Minibinder design against a bacterial integrase SAM-like N-terminal domain

This site asks a binder to cover exposed hydrophobic side chains on a largely helical surface while also satisfying the acidic and basic groups scattered among them. The target is a bacterial integrase SAM-like N-terminal domain-containing protein, possibly just one domain of it, and the binder has 93 residues.

Target sequence: MTKLKNTQIELMHIKLELDNGRTQHFRSFIDQYYCYKNGYVTRTGRAKWTALFWKEIVSKNAKQITDQKLVVKEHVVPLKVITHKLQKLAENNTTTLPTIQSVLDRYTLFATITKKEDKLLREAKLSSEMPIEFYNTDDPLYNDVFARYKKVGIEYEILLGG

Starting binder: SDADAEDALLSPAEVARERALLAALDEAFAGLSDGERDALLYGAVTPPPTPGTREFASLLIQLRDIRVYGMDLVYAENGDATDEERERLRRRQ

Predicted complex (target, then binder):
């Protein structure tokens, strides 16, 4: 007997809201989905969002910091961009759990960067969007999920083994 | 775009996965004890509703609200809540 997985529950939440034209809770669904998928859970099985700090992807500058107040945990691809890709599924009448999962698995990445680096993204107007080079098939940054970091000079490491 | 967009969005493997998910939803409550069903779904209903029904959708909505509230608290506790998330918390209190 296969139990219903928490990842599948969050995909059903996204589908429910997409089918009803609502997006205000997508941050919660996406963050929880990522936590469940990658095993960041409390002892009771709830999503442990705080466990994501300094995991998976860390900027070189953030690696040197121990004070959590000086860093942010953020989406490498902005939440607004992920949300637009999900809304495109609804526009195309292709809102299925596998298609939603494909978007999340491809574009949902967390990194820990410094607050100074977060400010660089804001000053470049990249807090909620990818740079235009991300959409240009002729550019080296085309479809590069790290395009924002590369554009503003944020050096990062992908941590092996989690 | 064109007919190739369907292959880019939905492969035969993806269709099969969705069918397996729907079957798993139908079976999610079949082999579970009452306590296991309650733990999975926060114990919103006993006996558990059948997937695809209005009662199952109601349970899914209740679970959504509980989990969103829990995440709003975590975001706020870590100084990372948006203005909307903070206002949502205030209304619940």
């Amino acid at each position: 007997m296969t139990k219903l997985k928490n990842t599948q529950i969050e995909l059903m939440h996204i589908k429910l809201e997409l089918d009803n034209g609502r997006t205000q809770h997508f941050r919660s669904f996406i963050d929880q989905y990522y936590c469940y998928k990658n095993g960041y859970v409390t002892r009771t099985g709830r999503a442990k969002w705080t466990a994501l700090f300094w995991k998976e992807i860390v900027s070189k500058n953030a690696k040197q910091i121990t004070d959590q107040k000086l860093v942010v945990k953020e989406h490498v691809v902005p939440l607004k961009v992920i949300t637009h890709k999900l809304q495109k599924l609804a526009e195309n009448n292709t809102t299925t759990l596998p298609t939603i999962q494909s978007v999340l698995d491809r574009y949902t990445l967390f990194a820990t960067i410094t607050k100074k680096e977060d400010k660089l993204l804001r000053e470049a107007k990249l807090s909620s969007e990818m740079p235009i080079e991300f959409y240009n098939t002729d550019d080296p940054l085309y479809n590069d999920v790290f395009a924002r970091y590369k554009k503003v000079g944020i050096e990062y490491e992908i941590l092996l083994g989690g | 775009s064109d007919a190739d967009a369907e292959d880019a969005l939905l492969s035969p493997a993806e269709v099969a996965r969705e069918r397996a998910l729907l079957a798993a939803l139908d079976e999610a409550f079949a082999g579970l004890s009452d306590g296991e069903r309650d733990a999975l779904l926060y114990g919103a209903v006993t006996p558990p509703p059948t997937p695809g029904t209005r009662e199952f959708a109601s349970l899914l909505i209740q679970l959504r609200d509980i989990r969103v509230y829990g995440m709003d608290l975590v975001y706020a506790e870590n100084g990372d809540a948006t203005d909307e998330e903070r206002e949502r918390l205030r209304r619940r209190q």

All structures and effects here come from a predictive model rather than measurement, so real binding may differ. Each mutant is compared with the template, the best design up to that point. Swaps are always in the binder, and target residues are labelled as such.

The first mutant pairs E18K with E84D. E18, in helix 2, has no steady contact, and E84, in helix 5, grazes target Q24. The predicted consequence is stronger binding, and this mutant becomes the template. The pose shifts, binder L25 gains contact with target I9, and D84 makes no steady contact. K18 sits near the like charge of target R46, so the gain may owe more to the new pose than to the lysine.

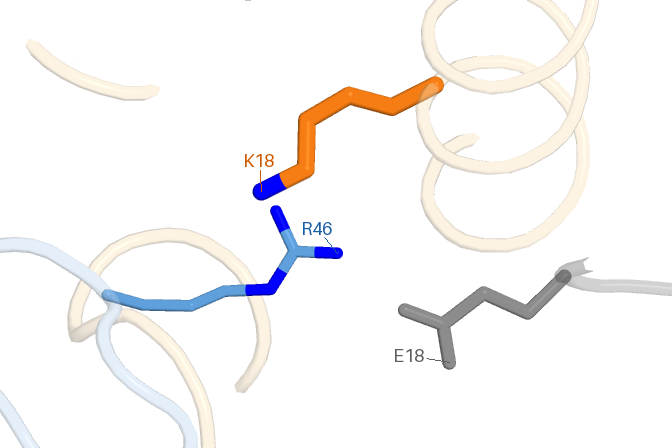
E18K near target R46, with the old binder laid onto the new pose, the old side chain gray, the new one orange and target residues blue. Dashes in these pictures mark polar contacts in a single prediction; the description keeps to bonds found in a majority of the models.

Next come L40I, G43A and E85F. L40 brushes target M12 and L97, G43 brushes target K15, and E85 forms a salt bridge with target R27. In this model, the swaps appear to leave the binder far worse at binding, with no reliable pose. Phenylalanine cannot pair with the arginine's charge, which is one plausible cause.

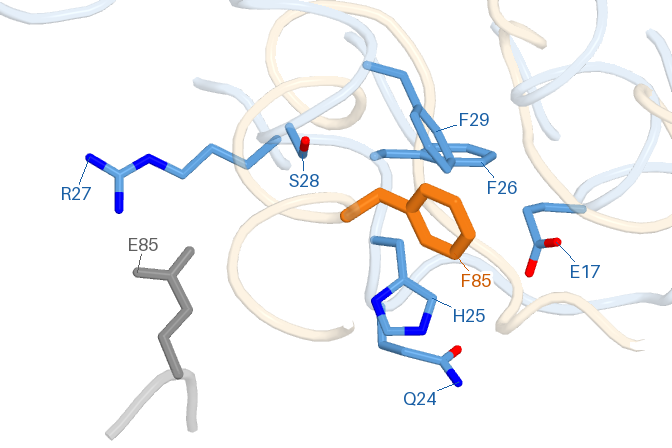
E85F laid onto the template's pose, near target Q24, H25 and R27.

A5H, L41V and L60F are tried together. A5 has no steady contact, L41 rests on target M12 and L97, and L60 on target M12 and H13. For binding, the set is predicted to be very harmful. H5 reaches target T42 and R46, and F60 adds target L16, but V41 loses target L97 and binder L25 leaves target L4 and I9. The added contacts apparently do not replace the lost hydrophobic packing.

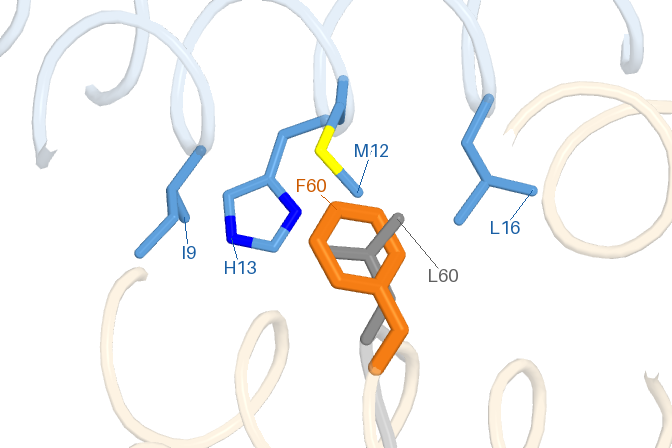
L60F beside target I9, M12, H13 and L16.

R64L and Y75H both alter helix 4. R64 lies against target H13 and F29 and pairs with target E17, though the like charge of target R22 is close. Y75 lies against target R27 and W49 and hydrogen-bonds to target D31. With these swaps, engagement will likely be severely impaired. No dependable pose emerges, perhaps because leucine cannot form the salt bridge and histidine lacks tyrosine's reach.

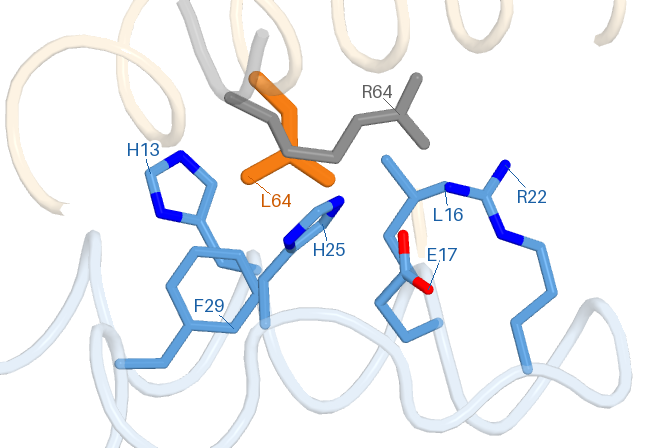
R64L among target H13, E17, R22 and F29.

Another mutant combines L40F, at the light contact with target M12 and L97, and I61P, where isoleucine meets target L16. The expected consequence is much weaker binding, and the model cannot place the binder with confidence. Proline lacks a backbone NH and may disrupt helix 4, although the bulkier F40 could contribute.

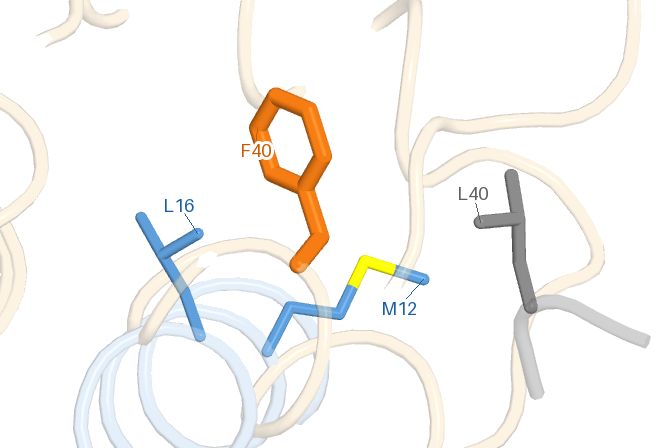
L40F laid onto the template's pose, near target M12 and L16.

D2S, L41M and R64Q change a residue with no steady contact, the leucine on target M12 and L97, and the arginine paired with target E17. The modelled binder appears worse at binding. S2 grazes target T42, while M41 trades target M12 for Q8 and adds a backbone hydrogen bond to target L97. Q64 keeps the packing and hydrogen-bonds to target H13 and E17, so glutamine may be a partial substitute that lacks the charge.

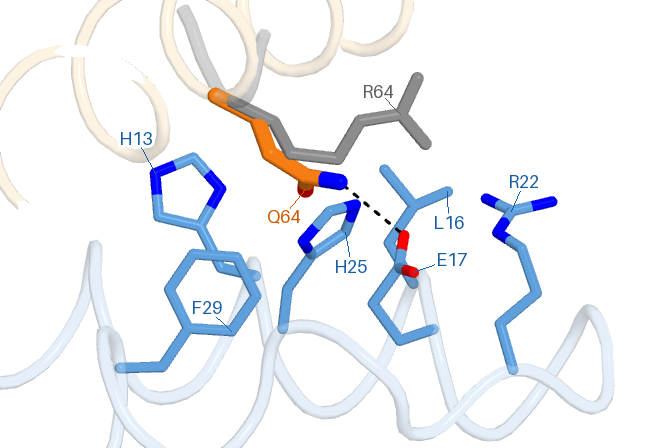
R64Q among target H13, E17, R22 and F29.

R37N, R64K and Y75A replace a faint contact with target T2, the partner of target E17, and the ring on target R27 and W49. The combination is computed to be very harmful to binding and yields no credible pose. Alanine removes both the ring and its hydrogen bond, and lysine keeps the charge but lacks arginine's flat, multiply hydrogen-bonding tip. Either could matter.

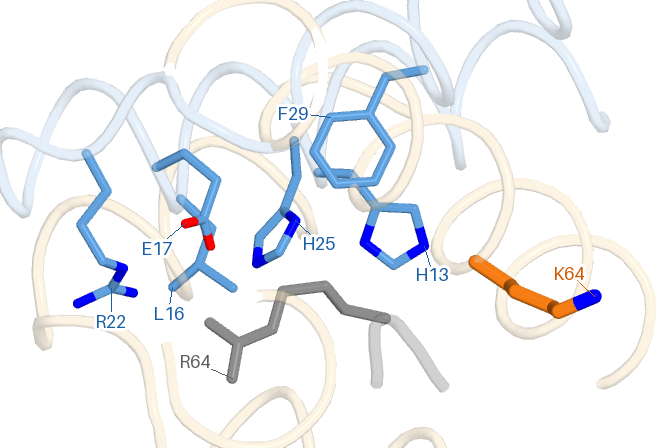
R64K laid onto the template's pose, near target H13, E17 and F29.

L41F and E85N revisit the packing on target M12 and L97 and the salt bridge to target R27. If the binder takes on both, its engagement will likely be greatly impaired. The pose shifts, F41 lies on target Q8 and L97, and N85 only skims target R27. A short, neutral amide is probably a poor stand-in for glutamate here.

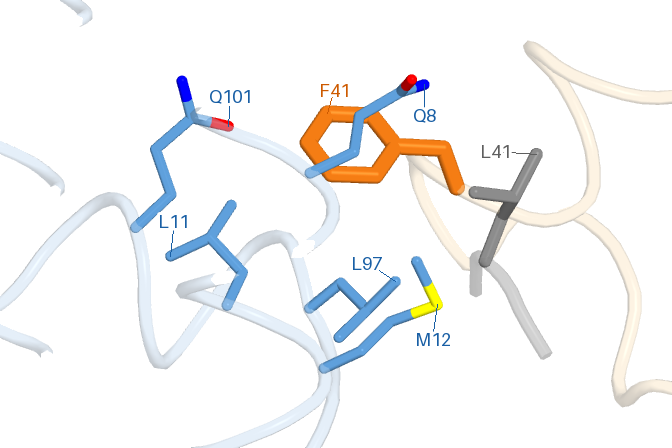
L41F beside target Q8, M12 and L97.

D4Q comes with M71R. D4 has no steady contact, whereas M71 nestles among target S28, Q32 and W49. The predicted consequence is far weaker binding, without a settled pose. Arginine would put a charge where a flexible nonpolar chain fits, close to target R27 and R46, making it the likelier culprit.

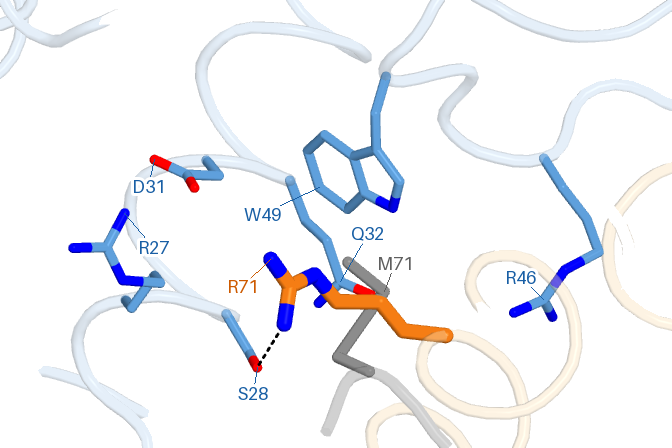
M71R among target R27, S28, Q32, R46 and W49.

L63I and V74Y change the helix 4 residues resting on target I9 and W49, respectively. In this model, they leave the binder much worse at binding, and its placement is uncertain. Shape may be the reason, since isoleucine branches nearer the backbone than leucine and tyrosine is much larger than valine.

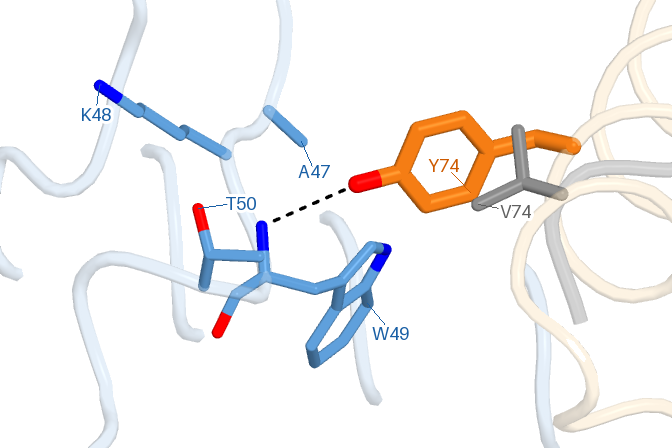
V74Y near target K48, W49 and T50.

A3S, R64E and R67K follow. A3 grazes target T42, R64 pairs with target E17, and R67 pairs with target E10 while lying against target Q32. For binding, the trio is expected to be highly detrimental. No reliable pose is found. E64 would face another acid, and the shorter K67 may reach its partner less well.

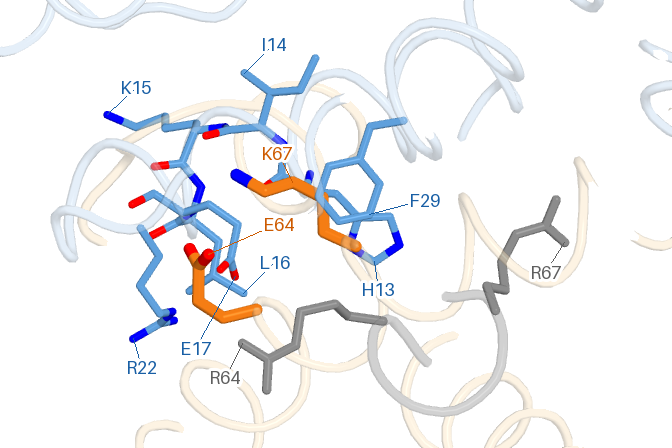
R67K and R64E laid onto the template's pose, with target H13, E17 and F29.

E85P and R88I alter helix 5, where E85 pairs with target R27 and R88 leans on target H25. With both, engagement will likely be badly impaired. The model finds no convincing pose, plausibly because proline both removes the acid and distorts the helix.

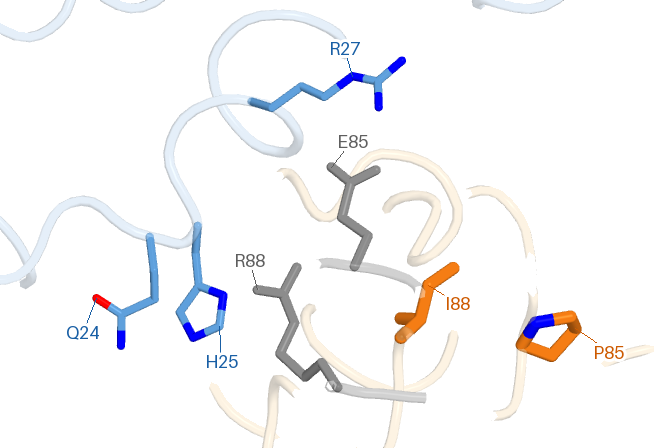
E85P and R88I laid onto the template's pose, near target Q24, H25 and R27.

F29W, R37Y and T46N are made together. F29 covers target T2 and L4, R37 brushes target T2, and T46 has no steady contact. The computed consequence is much weaker binding, with no trustworthy pose. The new rings might crowd the target's N-terminus, but the contacts do not settle the cause.

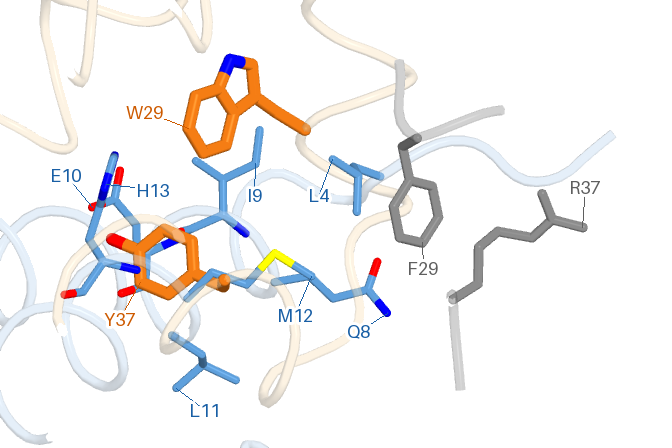
F29W and R37Y laid onto the template's pose, with target L4, Q8 and I9.

G43N accompanies R64K, changing the loop glycine near target K15 and the arginine on target H13, F29 and E17. The modelled binder appears far worse at binding and has no secure pose. Positive charge alone may not suffice at 64, or the loop may need glycine's flexibility.

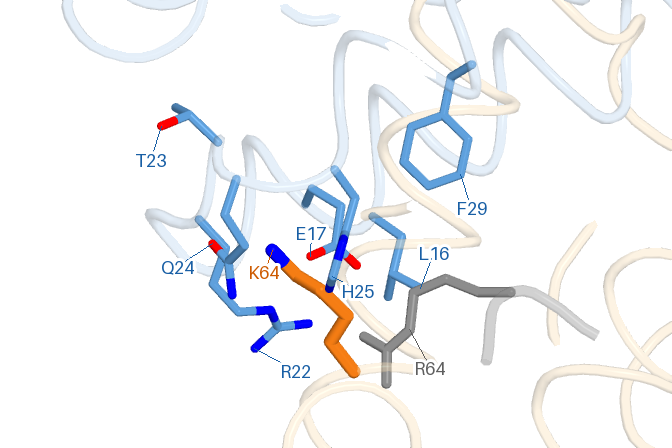
R64K laid onto the template's pose, near target E17, R22 and F29.

D4S and L41Y replace an aspartate with no steady contact and the leucine on target M12 and L97. The pair is predicted to harm binding. Neither new residue holds a contact, the pose shifts, and binder L25 loses target L4 and I9. Tyrosine may fit poorly in leucine's place, displacing the packing nearby.

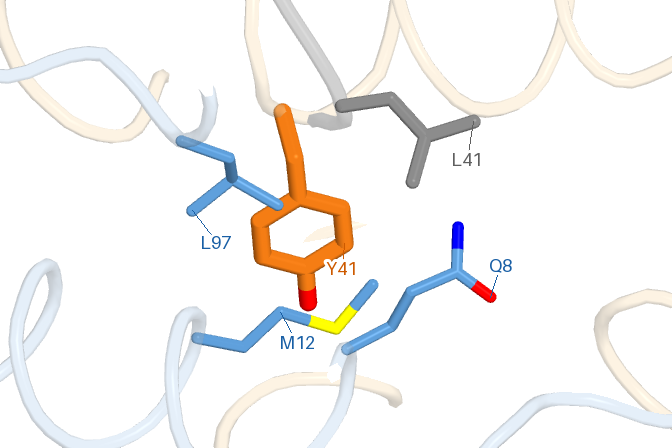
L41Y near target Q8, M12 and L97.

L40I, F56W and R64K change the light contact with target M12 and L97, the ring on target L4 and M12, and the partner of target E17. If the binder takes these on, engagement will likely be sharply impaired. No dependable pose results. Tryptophan may be too large, but L40I and R64K each appear in other mutants that lose the pose, so the blame cannot be assigned.

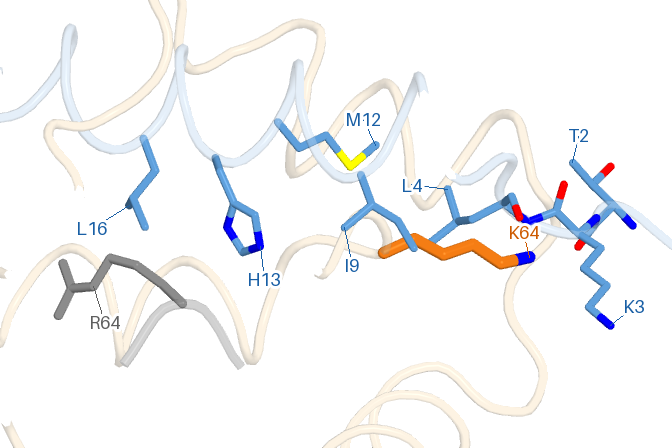
R64K laid onto the template's pose, with target L4, M12, H13 and L16.

S1G, K18E and D34V are tried together. S1 and D34 have no steady contact, and K18 lies near target R46. The predicted consequence is stronger binding, and this mutant becomes the template. The restored E18 now forms a salt bridge with target R46, while G1 and V34 make no steady contact. Binder D4 gains a hydrogen bond to the backbone of target R43, and binder E6 to that of target W49 and T50, although binder L41 loses target M12. Turning repulsion into attraction probably helps, but the starting E18 made no such bridge, so the benefit seems to depend on the pose or the accompanying swaps.

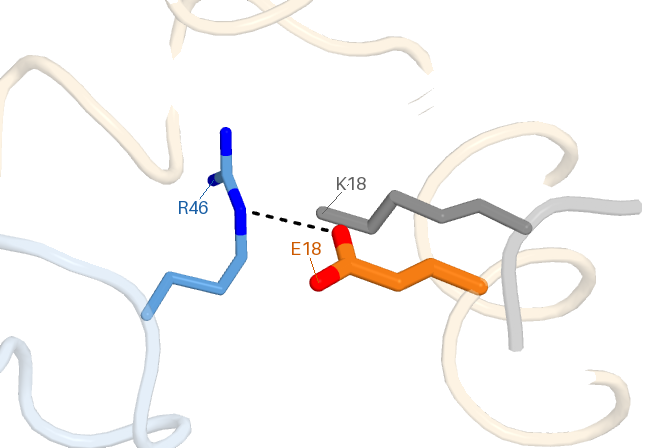
K18E beside target R46.

This mutant is the best design overall, with a confidently modelled interface and far better predicted binding than the start. Its net swaps are S1G, D34V and E84D, none of which steadily touches the target.

Final binder: GDADAEDALLSPAEVARERALLAALDEAFAGLSVGERDALLYGAVTPPPTPGTREFASLLIQLRDIRVYGMDLVYAENGDATDDERERLRRRQ

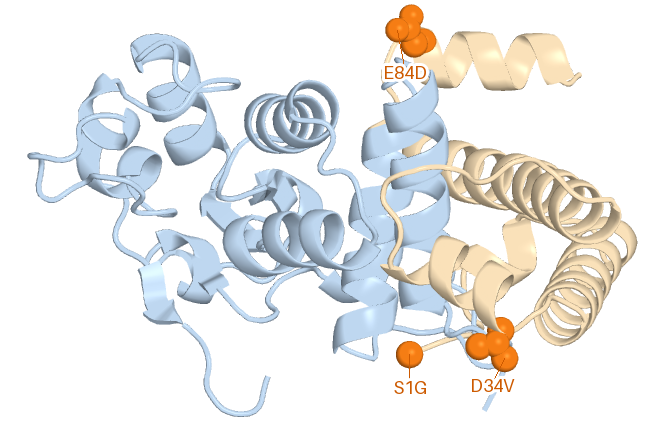
The final complex, with the target pale blue, the binder pale orange and side chains that differ from the start as orange spheres.

The predictions favor keeping helix 4 as the core of the interface. Binder F56, L60 and L63, joined by L25 and F29 from helix 2, supply nonpolar cover for the patch around target L4, I9 and M12. Binder M71, V74 and Y75 surround target W49, with the tyrosine hydroxyl bonding to target D31. Arginines at binder 64 and 67 meet target E17 and E10. Acids suit the target's basic residues: binder D80 and E85 for target R27, D7 and E18 for target R46, and D4 for target R43 and K48.

The predictions disfavor replacing R64, even with lysine, removing the acid at binder 85, or shrinking Y75. They also argue against a charge at binder 71, proline in the contacting helices, larger rings at the hydrophobic contacts, and the substitutes tried for L41. Every mutant carries several swaps, so these preferences are inferred from combinations and no single swap is isolated.